Researcher: The target is a DUF2551 domain-containing protein, and the binder is a nanobody. Residues are numbered sequentially along each chain as shown.
Target sequence: MGSIRSKIKSRVEKFIEVDSTGYRRAILCIFIKVKKATIDELHEMLGKKYNVSRNTVASMVGYIHSKLGILRSHKESYKTPMVYTLREEYLDLLMKVVNTPPESSNDAIA
Starting binder, our first baseline: QVQLVESGGGLVQAEGSLRLSCLVSGDIRSSYLLGWYRQAPGKQREFVARIVGDSYIEYADSVRGRFTISKDNSKKTLYLQMGSLQPEDTAVYYCRLLSGGTYWGQGTQVTVSS

Predicted complex (target, then binder):
Amino acid sequence: MGSIRSKIKSRVEKFIEVDSTGYRRAILCIFIKVKKATIDELHEMLGKKYNVSRNTVASMVGYIHSKLGILRSHKESYKTPMVYTLREEYLDLLMKVVNTPPESSNDAIA
Amino acid sequence: QVQLVESGGGLVQAEGSLRLSCLVSGDIRSSYLLGWYRQAPGKQREFVARIVGDSYIEYADSVRGRFTISKDNSKKTLYLQMGSLQPEDTAVYYCRLLSGGTYWGQGTQVTVSS
């Protein structure tokens, strides 16, 4: 029972807890909204607001994929970029964790 | 190979309306961004509106509530309905596709007179 969902919830909470710039939360919000994207699409959607490099986005999506376990990856062909897709079974969990205002962020910033 | 052809630009008075079209030729992959950017004289090209896949729409804050992006898949056409136009909206408007590759249209001039 110590459910995989409970472990994933904890990992997501920790992942955004250490997010001083807000771009980790922003990447998760994008996946909630679009369900699937490539690194270039994510980088463009983040835009000027977060001022992050493509390499930083790639590294972070790689982390989300390998360590949080909430994404699937596939290529349409070997010449095309990897497409990352939010696993459907975690959409509701992710929406709750990401859309809940962190009380600690207000207190920590004070 | 994908091509983007914009049309519908022109001269319009302030508070007027204009609808831009972008004809998309070629096959689009399942993951894509399709949208509009604009560039005013002496300024950097800036994001206006986009559709991501078939479901998510995003607007720049400066146009939210005045512009509406839409697409017609049967006509392979992206639209930008621009309302309540102001002189600050004067720019060359570009259609943009990101789908395995990066594509820009040639642009269409929109001029809003006061």
Every structure and every binding outcome we discuss is a computed prediction, not a measurement. First step: L98→Y, in CDR3. Is binding predicted to go up, down, or stay flat?

Modeller: Down, and by a large margin in the predictions. The baseline keeps L98. In the baseline, the binder's L98 packs against D40, E41 and E44 of the target. With Y98, the model finds no placement it can trust, so any new contacts are unknown. A likely reason is that tyrosine is bulkier and more polar than the leucine this spot accommodates.

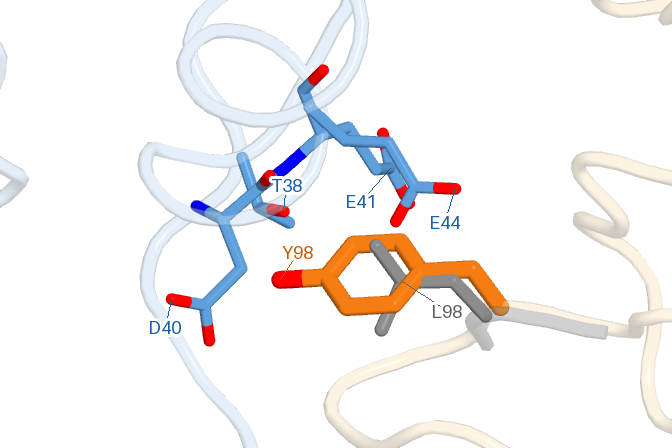
Binder mutation L98→Y near target residues D40, E41 and E44, with the old side chain in gray, the new one in orange and the target in blue. In every panel, a dashed line is a polar contact in that particular model; the text counts only contacts that most of the models share.

Researcher: Next, a double mutation in CDR2: S55→Y/Y56→E. How do you categorise it: affinity-enhancing, affinity-reducing or affinity-neutral?

Modeller: Affinity-reducing, by prediction, and strongly so. The baseline is unchanged. The binder's S55 has no steady contact with the target, while Y56 packs on target K33 and V34. Neither replacement settles into a reliable pose. Losing the aromatic ring at 56 probably hurts, even though glutamate's negative charge might seem to suit K33. Because the two mutations come together, neither can be blamed alone.

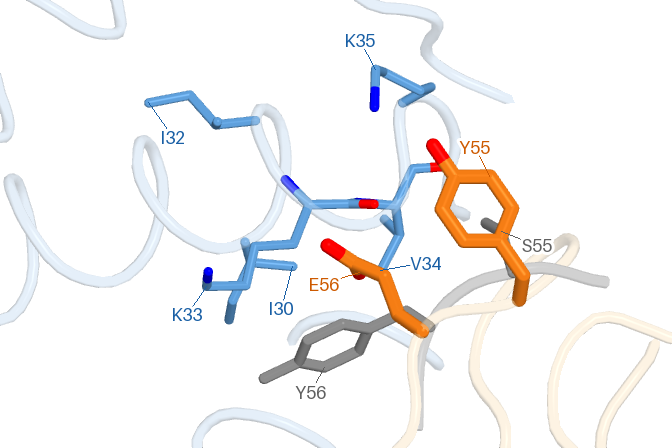
Binder mutations S55→Y and Y56→E near target residues K33 and V34.

Researcher: Take position 56 alone, then: Y56→R. What's the predicted binding outcome?

Modeller: A reduction, again a large one in the model, so Y56 stays in the baseline. The starting contact is the same packing on target K33 and V34, and R56 has no dependable pose to compare with it. Here the chemistry is easier to read: arginine gives up the aromatic ring and brings a positive charge towards K33, which is also positive. That is an inference, but a plausible one.

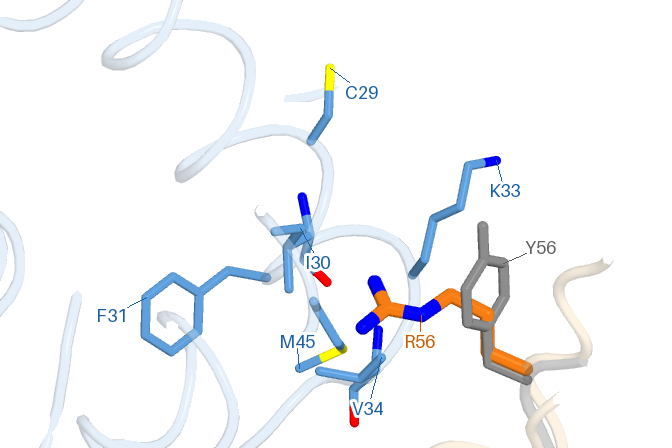
Binder mutation Y56→R near target residues K33, V34 and M45.

Researcher: Back to CDR3, with G100→V. Is this predicted to make the binder stickier to the target?

Modeller: No, much less sticky, according to the predictions. The baseline keeps G100. That glycine makes only marginal contact with target P81, so there is little interaction to lose, and V100 isn't placed with confidence. The contacts don't explain so large a drop. One possibility is that the loop needs glycine's small size and flexibility, which valine lacks.

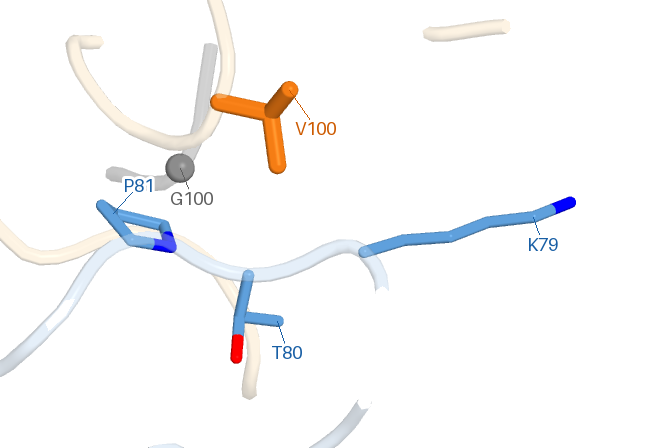
Binder mutation G100→V near target residues K79, T80 and P81.

Researcher: Another CDR2 pair: G53→R/S55→V. Is it an upgrade over the baseline for predicted binding?

Modeller: Yes, it's a predicted upgrade, and this pair becomes the new baseline. Before the change, neither G53 nor S55 holds a steady contact. Afterwards, the binder's R53 forms salt bridges with target E41 and E76, packs on K36 and hydrogen-bonds to K36's backbone. V55 still touches nothing steadily.

The pose also shifts, at a cost: R29 loses its salt bridge with E76, and S30 and S31 lose hydrogen bonds to E76 and E41. The likely gain is a positive side chain set between two acidic ones, though this step can't separate R53 from V55.

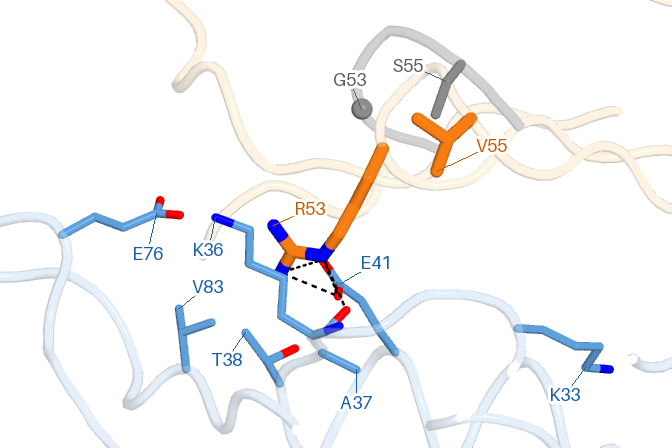
Binder mutations G53→R and S55→V near target residues K36, E41 and E76.

Researcher: On that new baseline, two mutations in CDR1: R29→Y/L33→R. How do they alter the way the binder recognises the target?

Modeller: Recognition worsens sharply in the predictions, and neither mutation is carried forward. In the shifted pose, the binder's R29 no longer has a steady contact, while L33 packs on target E44. Neither new side chain has a trustworthy position. An arginine near E44 might look attractive on charge alone, so the contacts don't really explain the loss. Nor can we tell which of the two is responsible.

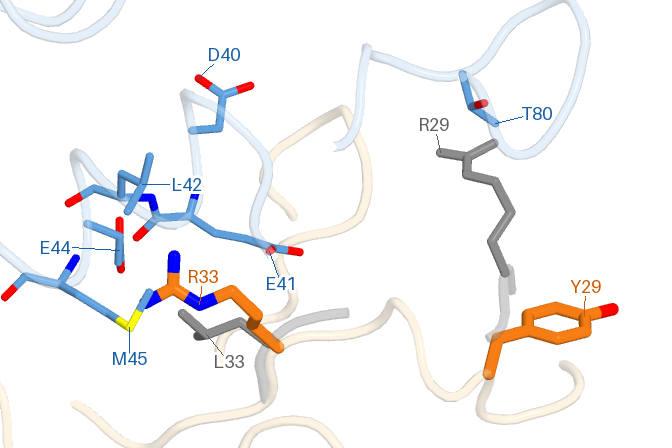
Binder mutations R29→Y and L33→R near target residues E41, E44 and M45.

Researcher: Next, V52→I/R53→L in CDR2. Up, down or flat?

Modeller: Down, a large predicted fall, so V52 and R53 both stay. V52 packs on target V34 and M45, and R53 holds the salt bridges with E41 and E76. The variant gives no confident placement for either new residue. Leucine has no charge to offer those two glutamates, which probably matters, but the V52→I change could contribute as well.

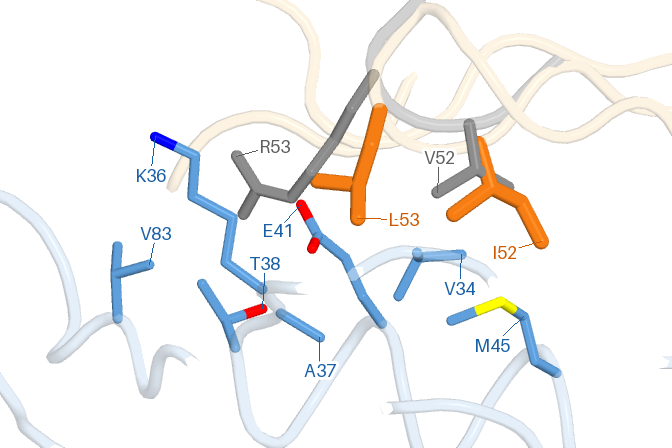
Binder mutations V52→I and R53→L near target residues V34, K36, E41 and M45.

Researcher: Y59→F/R96→I comes next, one mutation in CDR2 and one in CDR3. Affinity-enhancing, affinity-reducing or affinity-neutral?

Modeller: Affinity-reducing, with a big predicted drop. The baseline stands. Position 59 has no steady target contact before or after. The binder's R96, by contrast, packs on target E44 and forms a salt bridge with it, whereas I96 only grazes E44, and the whole pose moves. Losing the positive charge opposite a glutamate is the likelier cause, but the pair leaves that unproven.

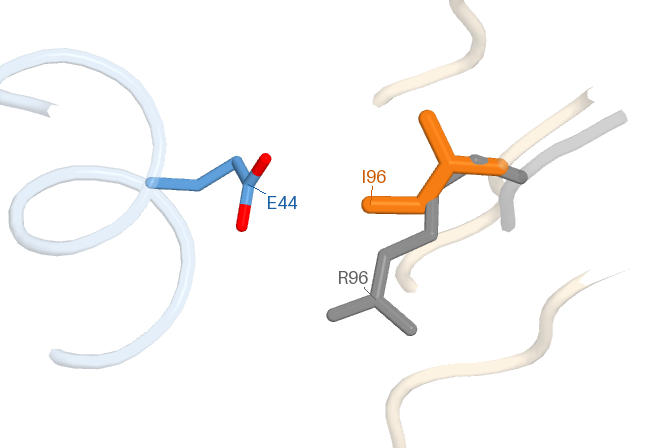
Binder mutation R96→I, made together with Y59→F, near target residue E44.

Researcher: Position 56 again, now Y56→Q. What's the outcome for predicted binding?

Modeller: A reduction, and a large one by the model's reckoning. Y56 remains. In this baseline it hydrogen-bonds to target K33 as well as packing on K33 and V34. Glutamine could in principle hydrogen-bond too, but no reliable pose shows it doing so. What it certainly lacks is the aromatic ring, which is also missing from the earlier arginine and glutamate variants.

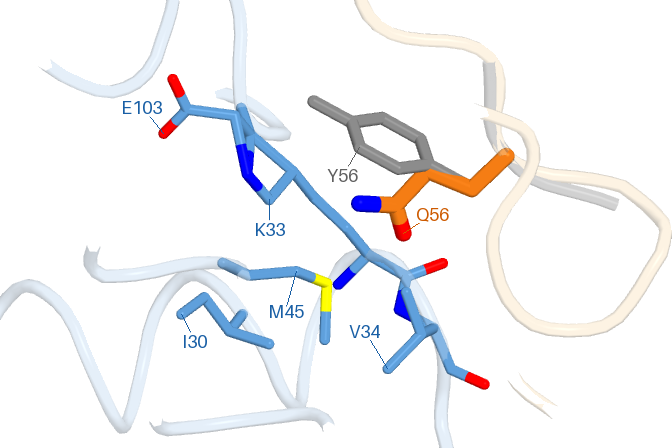
Binder mutation Y56→Q near target residues K33, V34 and M45.

Researcher: CDR1 once more: L33→M. Does it make this binder stickier, as predicted?

Modeller: Yes, stickier in the predictions, and M33 joins the baseline. L33 packs on target E44 only, while M33 packs on E41, E44 and M45. The pose shifts too: the binder's Q44 and the backbone of R45 now hydrogen-bond to target K48, and V55 packs on V34. Methionine's longer, flexible, nonpolar side chain probably helps it reach more of the surface, though the gains elsewhere may matter just as much.

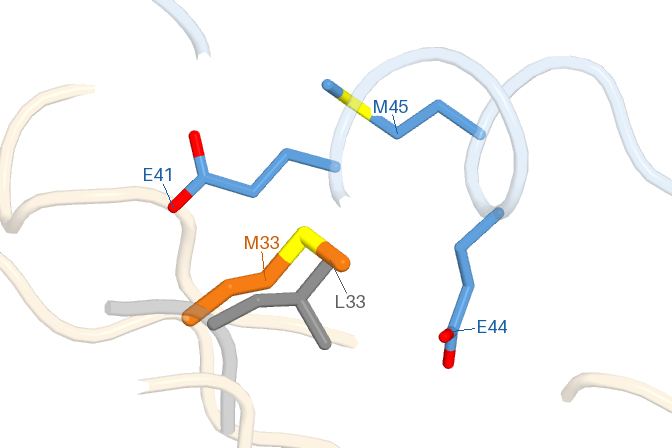
Binder mutation L33→M near target residues E41, E44 and M45.

Researcher: With M33 in place, consider L98→K. Is it an upgrade over the baseline for predicted binding?

Modeller: No, it's a steep predicted downgrade, and L98 stays. The leucine packs on target D40, E41 and E44, an acidic group that might be expected to welcome lysine. Yet K98 gets no confident pose. Like the earlier tyrosine, lysine is larger and more polar than leucine, so this position seems to favour a compact, nonpolar side chain even beside acids.

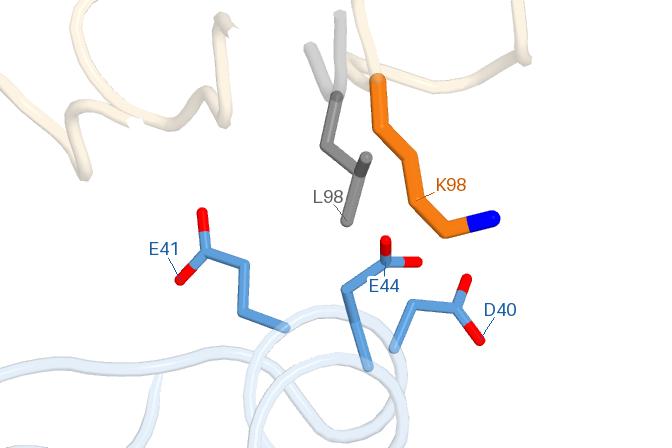
Binder mutation L98→K near target residues D40, E41 and E44.

Researcher: Now V52→T/R96→E. How does the pair alter recognition of the target?

Modeller: Recognition worsens greatly, by prediction, and the baseline is untouched. V52 packs on target V34 and M45, and R96 pairs with E44. Neither replacement is placed reliably. Glutamate at 96 would put a negative charge near another one, a likely source of repulsion, while threonine is more polar than valine beside nonpolar neighbours. The step doesn't divide the loss between them.

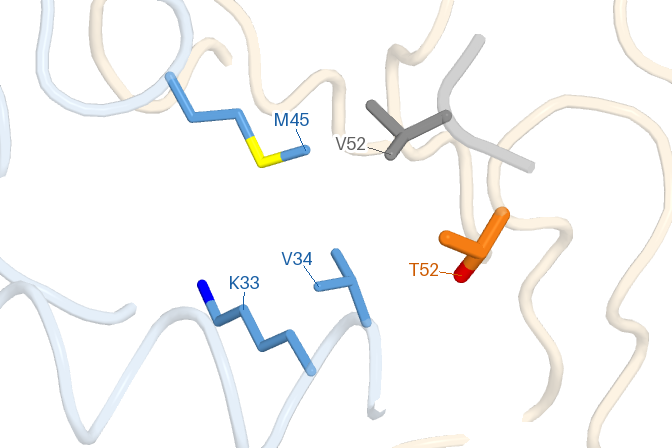
Binder mutation V52→T, made together with R96→E, near target residues K33, V34 and M45.

Researcher: Then R96→L by itself. Up, down or flat?

Modeller: Down, with another large predicted loss, so R96 stays. This single mutation is informative: L96 still packs on target E44, but the salt bridge is gone. Packing alone evidently doesn't make up for it in the model, which suggests that the positive charge is what counts here.

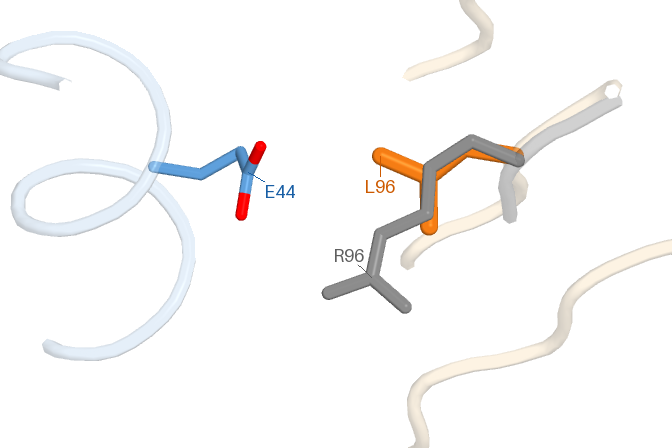
Binder mutation R96→L near target residue E44.

Researcher: Position 53 alone now: R53→Y. How would you categorise it?

Modeller: Affinity-reducing, strongly, in the predictions. The baseline keeps R53, which packs on target K36 and forms salt bridges with E41 and E76. Y53 has no confident pose. Tyrosine is large enough to make contacts but carries no positive charge for the two glutamates, the probable weakness.

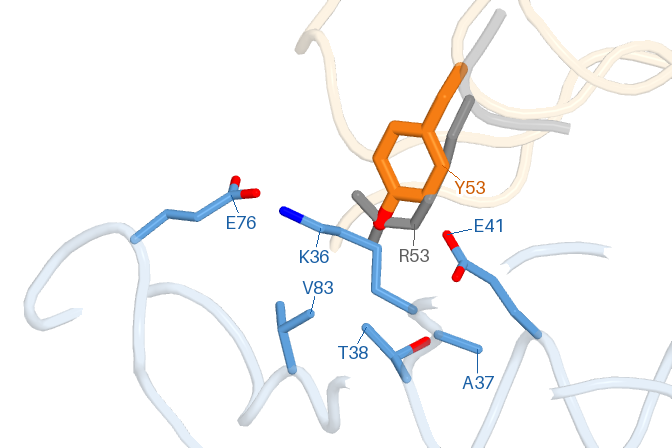
Binder mutation R53→Y near target residues K36, E41 and E76.

Researcher: And a smaller polar residue, R53→N? What's the predicted outcome?

Modeller: A reduction, and a large one; R53 is kept. N53 does find partners: it hydrogen-bonds to the backbone of target V34 and K36 and packs on K36. The binder's S30 also regains hydrogen bonds to E76. Against that, both R53 salt bridges vanish, along with the contacts of Q44 and R45 with K48. The new hydrogen bonds apparently don't replace the lost charge pairing.

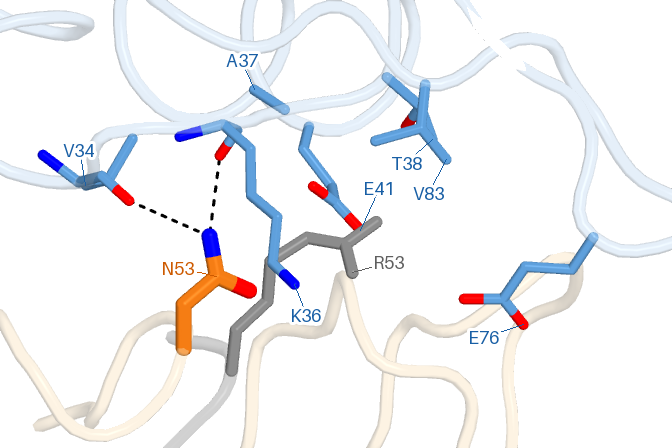
Binder mutation R53→N near target residues V34, K36, E41 and E76.

Researcher: Finally for this position, R53→G, which restores the original residue while V55 and M33 stay. Is the binder predicted to be stickier?

Modeller: No, far less sticky by prediction, and the baseline holds. G53 has no steady contact, the pose shifts, and the K48 hydrogen bonds from Q44 and R45 disappear. R29 packs on target E76 and T80 again, without rescuing the design. This isolates R53 in the current background: V55 and M33 don't sustain the predicted gain without it.

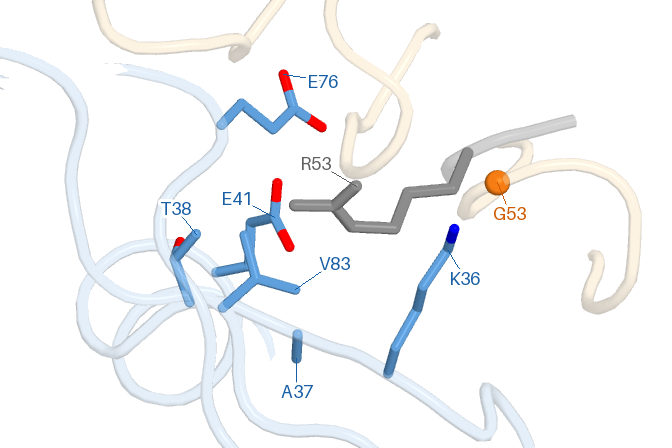
Binder mutation R53→G near target residues K36, E41 and E76.

Researcher: So which design is the overall best?

Modeller: The baseline carrying L33→M, G53→R and S55→V, predicted to bind far better than the starting binder.
Final binder: QVQLVESGGGLVQAEGSLRLSCLVSGDIRSSYMLGWYRQAPGKQREFVARIVRDVYIEYADSVRGRFTISKDNSKKTLYLQMGSLQPEDTAVYYCRLLSGGTYWGQGTQVTVSS

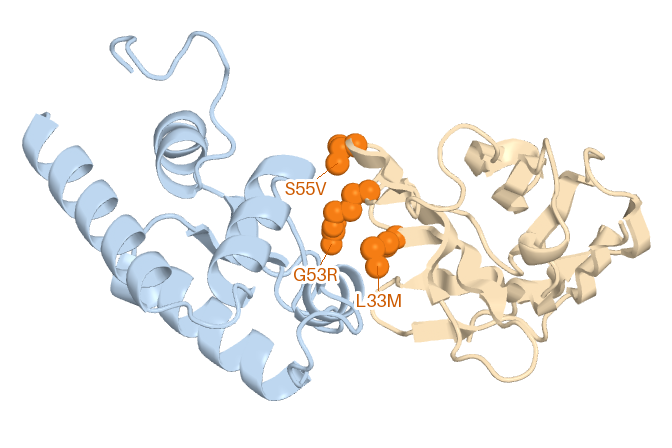
The whole complex, with the target in pale blue, the binder in pale orange and the side chains that differ from the start as orange spheres.

Researcher: What does this target want from a binder?

Modeller: The predictions favour positive charge facing the target's acidic residues at two positions. R53 serves E41 and E76, and tyrosine, asparagine and glycine each fail there alone. R96 serves E44, where leucine alone fails; isoleucine and glutamate also fail, though in pairs.

Charge isn't welcome everywhere, however. Position 98 favours leucine over tyrosine or lysine, despite its acidic neighbours. Position 56 favours tyrosine against K33 and V34: arginine and glutamine fail alone, glutamate in a pair. Position 33 does best with methionine, while arginine there was tested only in a losing pair.

Keep V52 against V34 and M45, with some doubt, since its replacements were only tried in pairs. V55 is compatible with the best design, but its own contribution is never isolated. Leave G100 alone: valine is predicted to be costly there, for reasons the contacts don't show.